Mutations in a minibinder against a prephenate/arogenate dehydrogenase domain-containing protein

The target is a eukaryotic prephenate/arogenate dehydrogenase domain-containing protein.

Target sequence: MKIGIVGFGNFAQFLAKAFIRQGHTLCATSRSDYSLHCSELGIHFFRDVTALFDADNDVVLISTSILSLSEVLRSLPLDRLKRPVLFVDVLSVKEYPRQALLEVLPEESDILCTHPMFGPQGAKDGWRGHNFMYEKVRIRNEGTCSNFLQIFASEGCTMLEMSCEEHDKLAAKTQFITHTVGRTLGELEITSTPIDTKSFQTLLQTKETMMRNSFDLFYGLFIHNRFARQELENLENALRKVKETLIQKANEEKEKTQC

Starting binder sequence: SKEMTPQEKEDQAMLRKLEDEVDFLSEQHNELIEALDENEGKDDELWEELKKAADEVGAVLKKAMAARRAQKALIAARAA

Computed backbone of the complex, before any changes:
């Protein structure tokens, strides 16, 4: 297939390596200059998004940051499309791109919302067994959609069809909590000590891993997932309850020794 | 399978070193580009510092890519 990629950061580059290996023809555009990375992969890089839309792609893959999605969608020269195209996103939140794509894209365009739940580090040895979430938001050309999904299925991904709402509900309880805990450990300024346990080393690794992600990503996971605020409050309340339990126990023991 | 000559072993070791260097520099360059995108229009002094760093890493990356291409060509020429 011919796949045009809008947004060509580290994650898009990671996916593109597999697309090329499978024999797909790629071109890319991004607001930032990724021409060096595209030349390494043998991909045509267009500084102008108009050229990507003129290239007559079967699929347009949206791989922008969460916070830039709205601006990028407004910049797309949709009137240059010669035929209906399958639009795909790969963002880590799902309801937001689902709504944004439905609002902006022509009625005749197909929409597939996805989340490849793996990256370059976690999938060094291939994609086998890693989760790939998708929702067929609007599909008229089942052939193109099936061929795109087959890219991930043929690599051995666990294909998870679910609604964008269900994804975001689960992600708020899992991925968002992991980011929140990692950043909380950053606020505690935890560092290695001579007496580290294996359990504490795991907390240090979580802090380091989550802190490598930008704050903008963390903010995007919070502001563009309508379930995230409640889960942040749930985590805060859980911590408060653990503290209260300890204080209650300590007060009970102090009363015993005073009697 | 055939044993590699000492020259072939040296050539492959150099290629692997160059590939690792390109991979590392590519990751660093991507991180700087992402930081530029996130800071555009926010902190002009930080943005300019990131731009300078991105250009410097980009230049080193371009040289590393050229060195890898030259090493691949050397290996191909010796195999002919």
């Amino acid at each position: 297939m011919k796949i045009g990629i809008v947004g060509f950061g580290n994650f898009a580059q990671f996916l593109a390596k597999a697309f090329i290996r499978q024999g797909h023809t790629l071109c890319a555009t991004s607001r930032s200059d990724y021409s060096l990375h595209c030349s390494e992969l043998g991909i045509h890089f267009f500084r102008d998004v108009t050229a990507l839309f003129d290239a007559d792609n079967d699929v347009v893959l949206i791989s922008t940051s969460i916070l830039s999605l709205s601006e990028v969608l407004r910049s797309l020269p949709l009137d240059r499309l010669k035929r209906p195209v399958l639009f795909v996103d790969v963002l880590s939140v799902k309801e937001y791109p689902r709504q944004a794509l439905l609002e902006v894209l022509p009625e005749e365009s197909d929409i597939l919302c996805t989340h490849p739940m793996f990256g370059p580090q976690g999938a060094k040895d291939g994609w086998r067994g890693h989760n790939f979430m998708y929702e067929k938001v609007r599909i008229r050309n089942e052939g193109t959609c099936s061929n795109f999904l087959q890219i991930f299925a043929s690599e051995g991904c666990t294909m998870l069809e679910m609604s964008c709402e269900e994804h975001d509900k689960l992600a708020a309880k899992t991925q968002f909590i992991t980011h929140t805990v990692g950043r909380t450990l950053g606020e505690l300024e935890i560092t290695s000590t001579p007496i580290d346990t294996k359990s504490f080393q795991t907390l240090l690794q979580t802090k380091e891993t989550m802190m490598r992600n930008s704050f903008d990503l963390f903010y995007g996971l919070f502001i563009h997932n309508r379930f995230a605020r409640q889960e942040l409050e749930n985590l805060e309340n859980a911590l408060r309850k653990v503290k209260e339990t300890l204080i209650q126990k300590a007060n009970e023991e102090k009363e015993k020794t005073q009697c | 399978s055939k044993e590699m000559t000492p020259q072939e072993k040296e050539d492959q070791a150099m290629l692997r070193k160059l590939e690792d260097e390109v991979d590392f520099l590519s990751e660093q360059h991507n991180e700087l580009i992402e930081a530029l995108d996130e800071n555009e229009g926010k902190d002009d002094e930080l943005w300019e510092e990131l731009k300078k760093a991105a250009d410097e890493v980009g230049a080193v990356l371009k040289k590393a890519m050229a060195a890898r291409r030259a090493q691949k060509a050397l290996i191909a020429a010796r195999a002919a």

All structures and binding effects described here were computed, and none was observed in an experiment.

The first trial introduced His29→Tyr into the binder's first helix, and computed binding went up sharply. The histidine had hydrogen-bonded to and rested against target His37, whereas the tyrosine lay against target Leu36. A larger aromatic ring plausibly covers that nonpolar side chain well. Elsewhere, binder Asp23 gained a salt bridge to target Lys17, and binder Asn30 and Glu34 picked up target Tyr34 and Ser32, respectively, while binder Glu40 lost its salt bridge to target Arg31. This design became the reference, the best so far and the basis for further mutation.

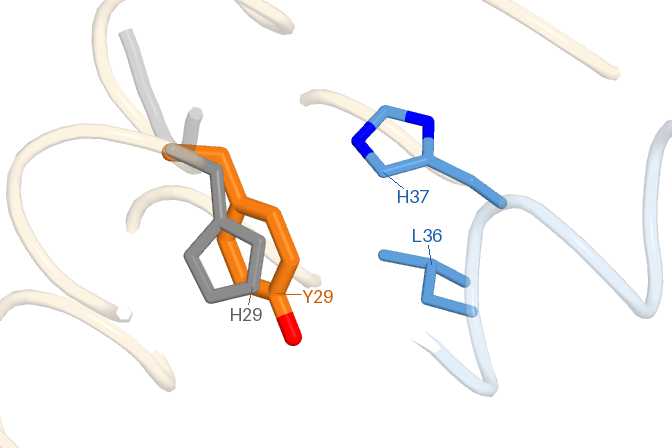
His29→Tyr beside target Leu36 and His37, with the old side chain in gray, the new one in orange and target residues in blue. Dashes in these pictures mark polar contacts in a single prediction; the text counts only contacts that most of the models share.

Ile33→Val, one turn along the helix, was predicted to be advantageous. Isoleucine had touched target Ser32 and Tyr34, and valine kept both while adding Asp33. The shorter branched side chain may let the helix settle more closely against this target loop. Val33 joined Tyr29 in the reference.

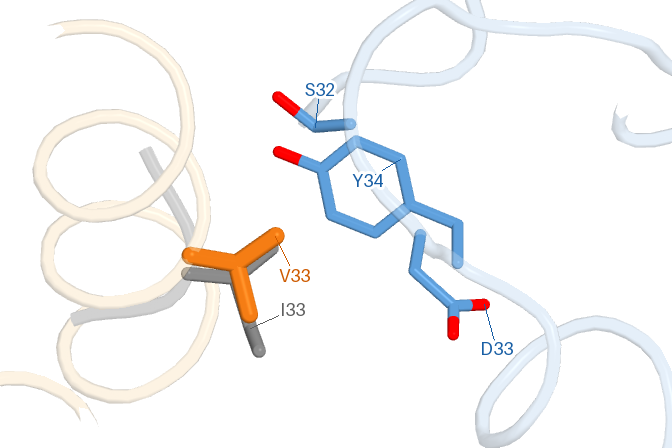
Ile33→Val with target Ser32, Asp33 and Tyr34.

With Met65→Leu, in the second helix, computed binding fell steeply. Methionine had spanned target Leu36 and Glu40, but leucine reached only Glu40, suggesting that hydrophobic character is insufficient here without the reach to cover Leu36. Binder Glu27 also traded a hydrogen bond to target Gln121 for a salt bridge to target Arg212. The reference kept its methionine.

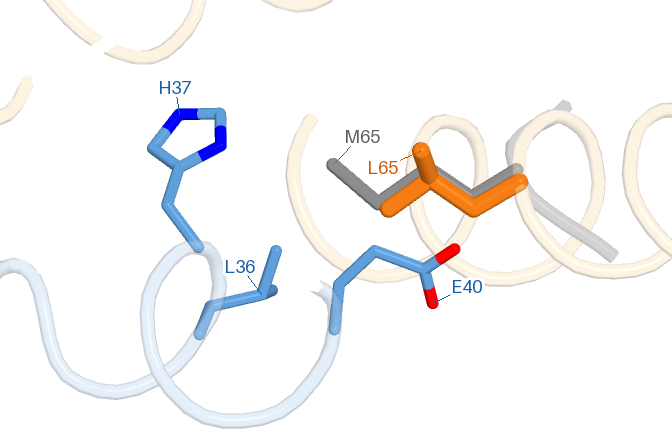
Met65→Leu with target Leu36, His37 and Glu40.

Glu34→Phe was predicted to be severely damaging. The glutamate had hydrogen-bonded to target Tyr34, while the phenyl ring only grazed that residue and Ser32. Hydrogen bonds from binder Ser26 to target His37 and from binder Glu27 to target Gln121 also disappeared. The ring apparently gave up a polar anchor without finding useful packing, and it was discarded.

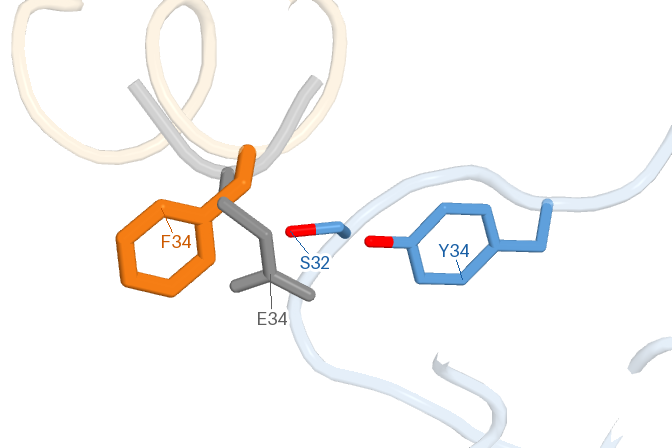
Glu34→Phe with target Ser32 and Tyr34.

The next trial combined Glu19→Asp + Met65→Trp, and computed binding went up. Neither acid at position 19, in the first helix, had a lasting contact with the target. Tryptophan kept methionine's contacts with target Leu36 and Glu40 and added His37. Its broad ring is the likelier source of the gain, although the mutations were not tested separately. Binder Glu27 gained a salt bridge to target Arg212, while the salt bridges from binder Asp23 to target Lys17 and binder Arg68 to target Glu40 were lost, as was binder Leu61's contact with target Leu36. Both mutations entered the reference.

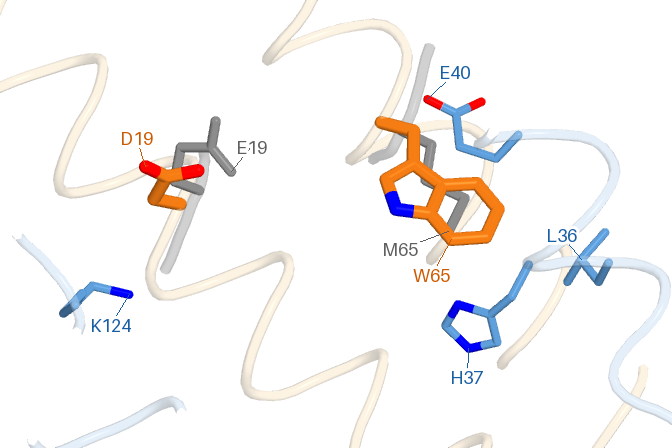
Met65→Trp + Glu19→Asp with target Leu36, His37, Glu40 and Lys124.

Asn30→Gln lowered computed binding. From the first helix, asparagine had hydrogen-bonded to target Asn10, Gln13 and His37 and nestled against Asn10 and Tyr34. Glutamine retained only the Tyr34 contact, probably because one extra methylene put the amide out of register with its partners. Salt bridges from binder Arg16 and Glu27 to target Asp125 and Arg212, respectively, were lost too, along with binder Val33's contact with target Ser32. Asn30 stayed.

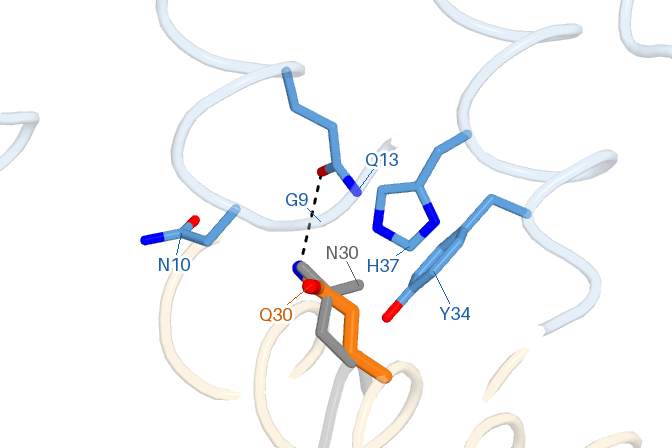
Asn30→Gln with target Gly9, Asn10, Gln13, Tyr34 and His37.

Ser26→Leu + Arg69→Phe, one mutation in each helix, was predicted to be highly damaging. Leucine leaned on target His37 where serine had made a hydrogen bond, and phenylalanine found no steady partner where arginine had paired with target Glu40. Binder Tyr29 and Asn30 also lost their interactions with target His37, and binder Glu34 its hydrogen bond to target Ser32. Crowding around His37 could explain this, but the trial could not divide the cost between the mutations. Neither was kept.

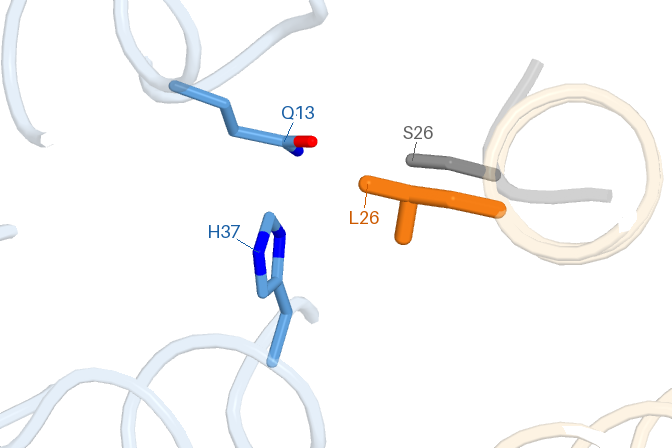
Ser26→Leu with target Gln13 and His37.

Glu27→Leu, in the first helix, was predicted to be tolerated, with little change in binding. The salt bridge to target Arg212 gave way to a faint contact with target Asn10, so that charge pair seemed to contribute little overall. The reference was unchanged.

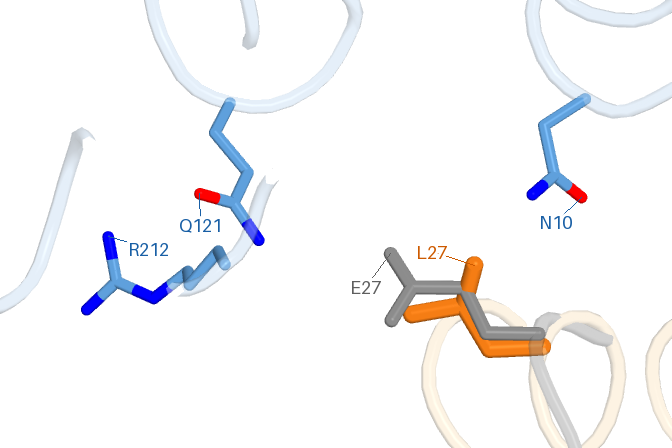
Glu27→Leu with target Asn10, Gln121 and Arg212.

For Glu27→Gln, computed binding stayed about level. The neutral amide likewise lost the bridge to target Arg212 and merely brushed target Asn10. Keeping glutamate's shape and polarity offered no evident advantage over leucine, and the mutation was not adopted.

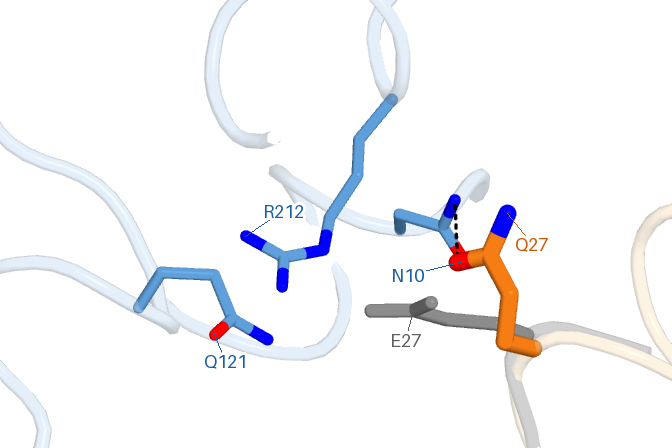
Glu27→Gln with target Asn10, Gln121 and Arg212.

Gly58→Arg, in the second helix, sent computed binding down. Glycine had scarcely reached target Leu36, whereas arginine pressed against it. The added contact does not itself explain the decline, though a long charged side chain may be a poor neighbor for a leucine already covered by binder Tyr29, Lys62 and Trp65. Glycine was retained.

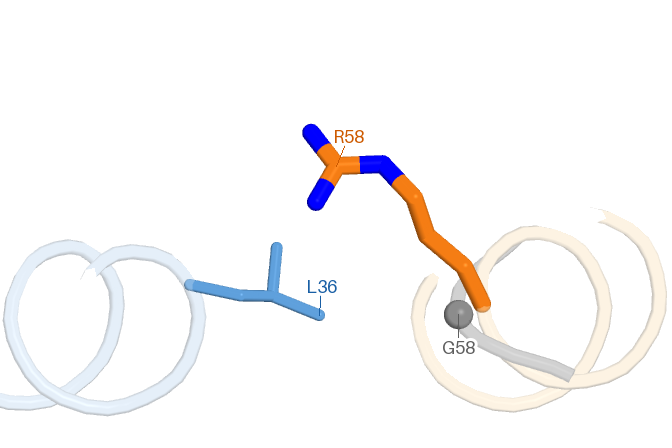
Gly58→Arg with target Leu36.

Glu27→Arg was predicted to be tolerated. Arginine lost the salt bridge to target Arg212 and made only glancing contact with target Asn10 and Pro120. That even charge reversal had little effect suggested a permissive position at the edge of the interface. Glu27 remained in the reference.

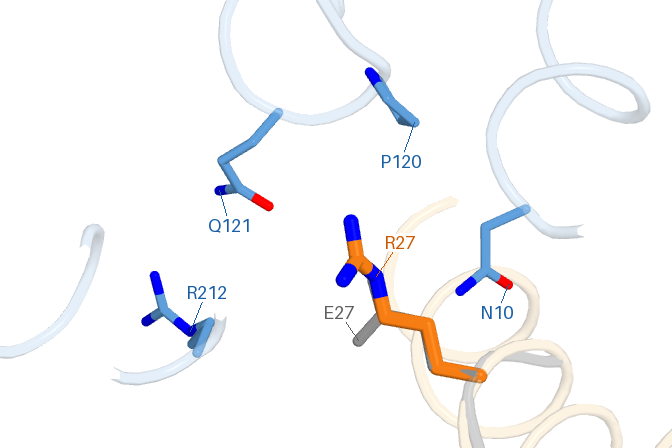
Glu27→Arg with target Asn10, Pro120, Gln121 and Arg212.

Arg69→Asn left computed binding essentially unchanged. A hydrogen bond replaced the salt bridge to target Glu40, while neighboring binder Arg68 formed its own bridge to that glutamate and no longer sat close to the like-charged target Lys17. The neighbor may thus have compensated. The mutation was not carried forward.

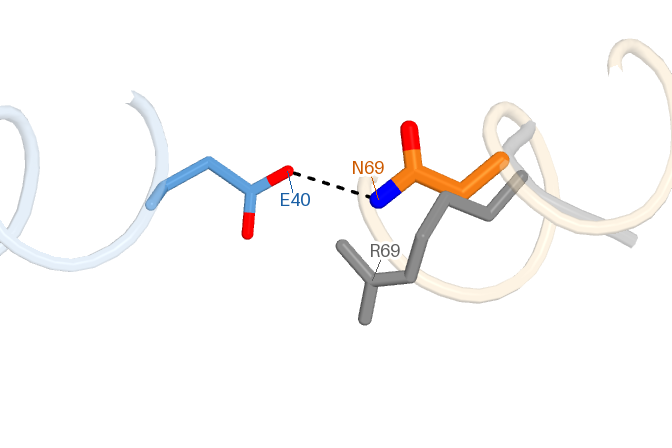
Arg69→Asn with target Glu40.

Trp47→Asn, in the second helix, was predicted to be neutral. Neither side chain had a persistent target contact, consistent with a position outside the interface. Binder Glu34 lost its hydrogen bond to target Ser32 at no apparent cost. The reference kept Trp47.

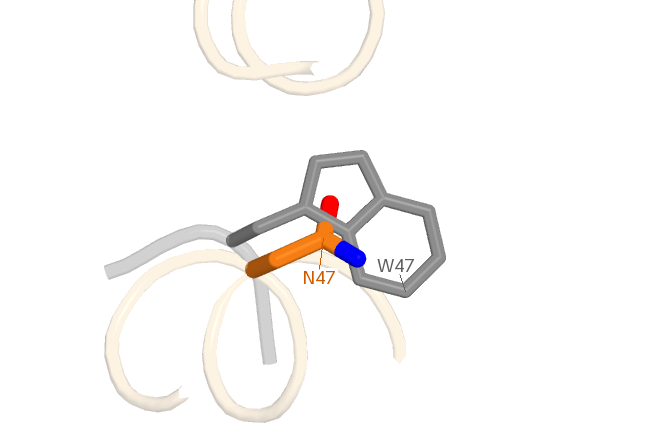
Trp47→Asn, with no target residue near enough to be drawn.

Gly58→Gln was predicted to be damaging. Like arginine, glutamine made fuller contact with target Leu36 than glycine had. Binder Lys62 lost its own contact with that leucine and binder Val33 lost target Asp33, although binder Asp23 regained its salt bridge to target Lys17. Since charged and neutral replacements both fared poorly, bulk seemed a likelier cause than charge. Gly58 stayed.

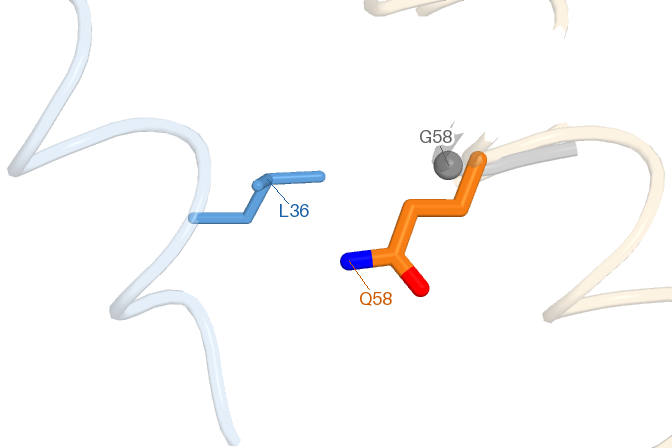
Gly58→Gln with target Leu36.

Computed binding went down with Ser26→Glu + Glu34→Ser. Glu26 formed a salt bridge to target Lys17 and lay against target His37, but lacked serine's hydrogen bond to that histidine. Ser34 hardly reached target Ser32, where glutamate had hydrogen-bonded to both Ser32 and Tyr34. The new charge pair apparently did not repay these losses, though either mutation could have been responsible. Both were dropped.

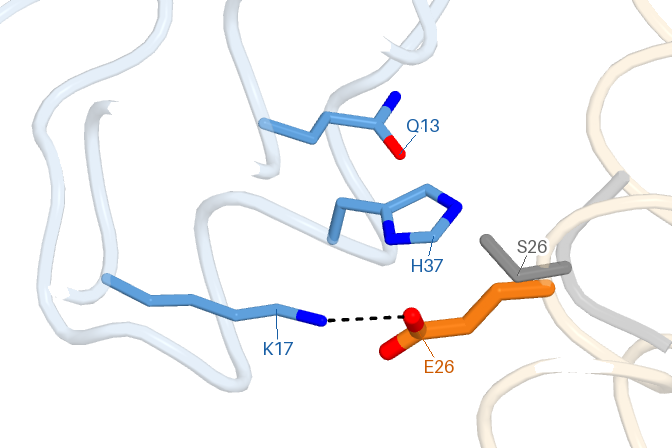
Ser26→Glu with target Gln13, Lys17 and His37.

The best design overall carried Glu19→Asp + His29→Tyr + Ile33→Val + Met65→Trp. Its computed binding was far better than that of the starting binder, and its interface was predicted with confidence.

Final binder sequence: SKEMTPQEKEDQAMLRKLDDEVDFLSEQYNELVEALDENEGKDDELWEELKKAADEVGAVLKKAWAARRAQKALIAARAA

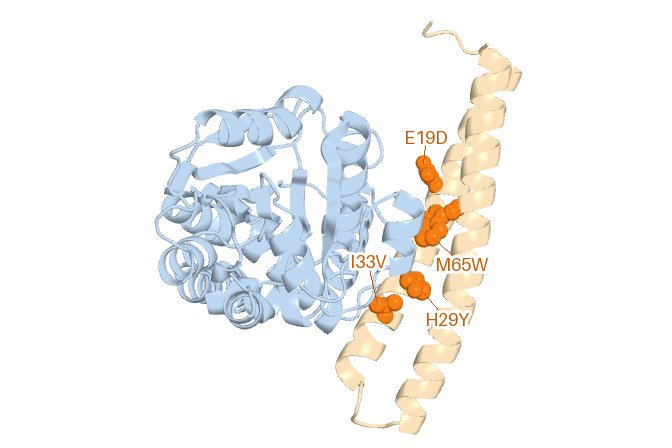
The whole final complex, with the target in pale blue, the binder in pale orange and the side chains that differ from the start as orange spheres.

For this target, the predictions favor large aromatic side chains over target Leu36 and His37, supplied by binder Tyr29 and, with less direct evidence, Trp65. They favor a compact valine at binder position 33 against the target's Ser32–Tyr34 loop, and precisely sized polar groups around it: binder Asn30 for target Asn10, Gln13 and His37, and binder Glu34 for target Ser32 and Tyr34. Binder Ser26, which hydrogen-bonds to target His37, also looks worth keeping, although it was only changed alongside other mutations.

Salt bridges from binder Arg16, Asp20 and Asp37 to target Asp125, Lys124 and Arg31, respectively, completed the modelled interface but were never mutated directly. Binder position 27 accepted varied chemistry, and positions 47 and 69 accepted asparagine. The predictions argue against lengthening binder Asn30, putting phenylalanine at 34, shortening the reach of 65 with leucine, or filling the space at Gly58 with a long side chain.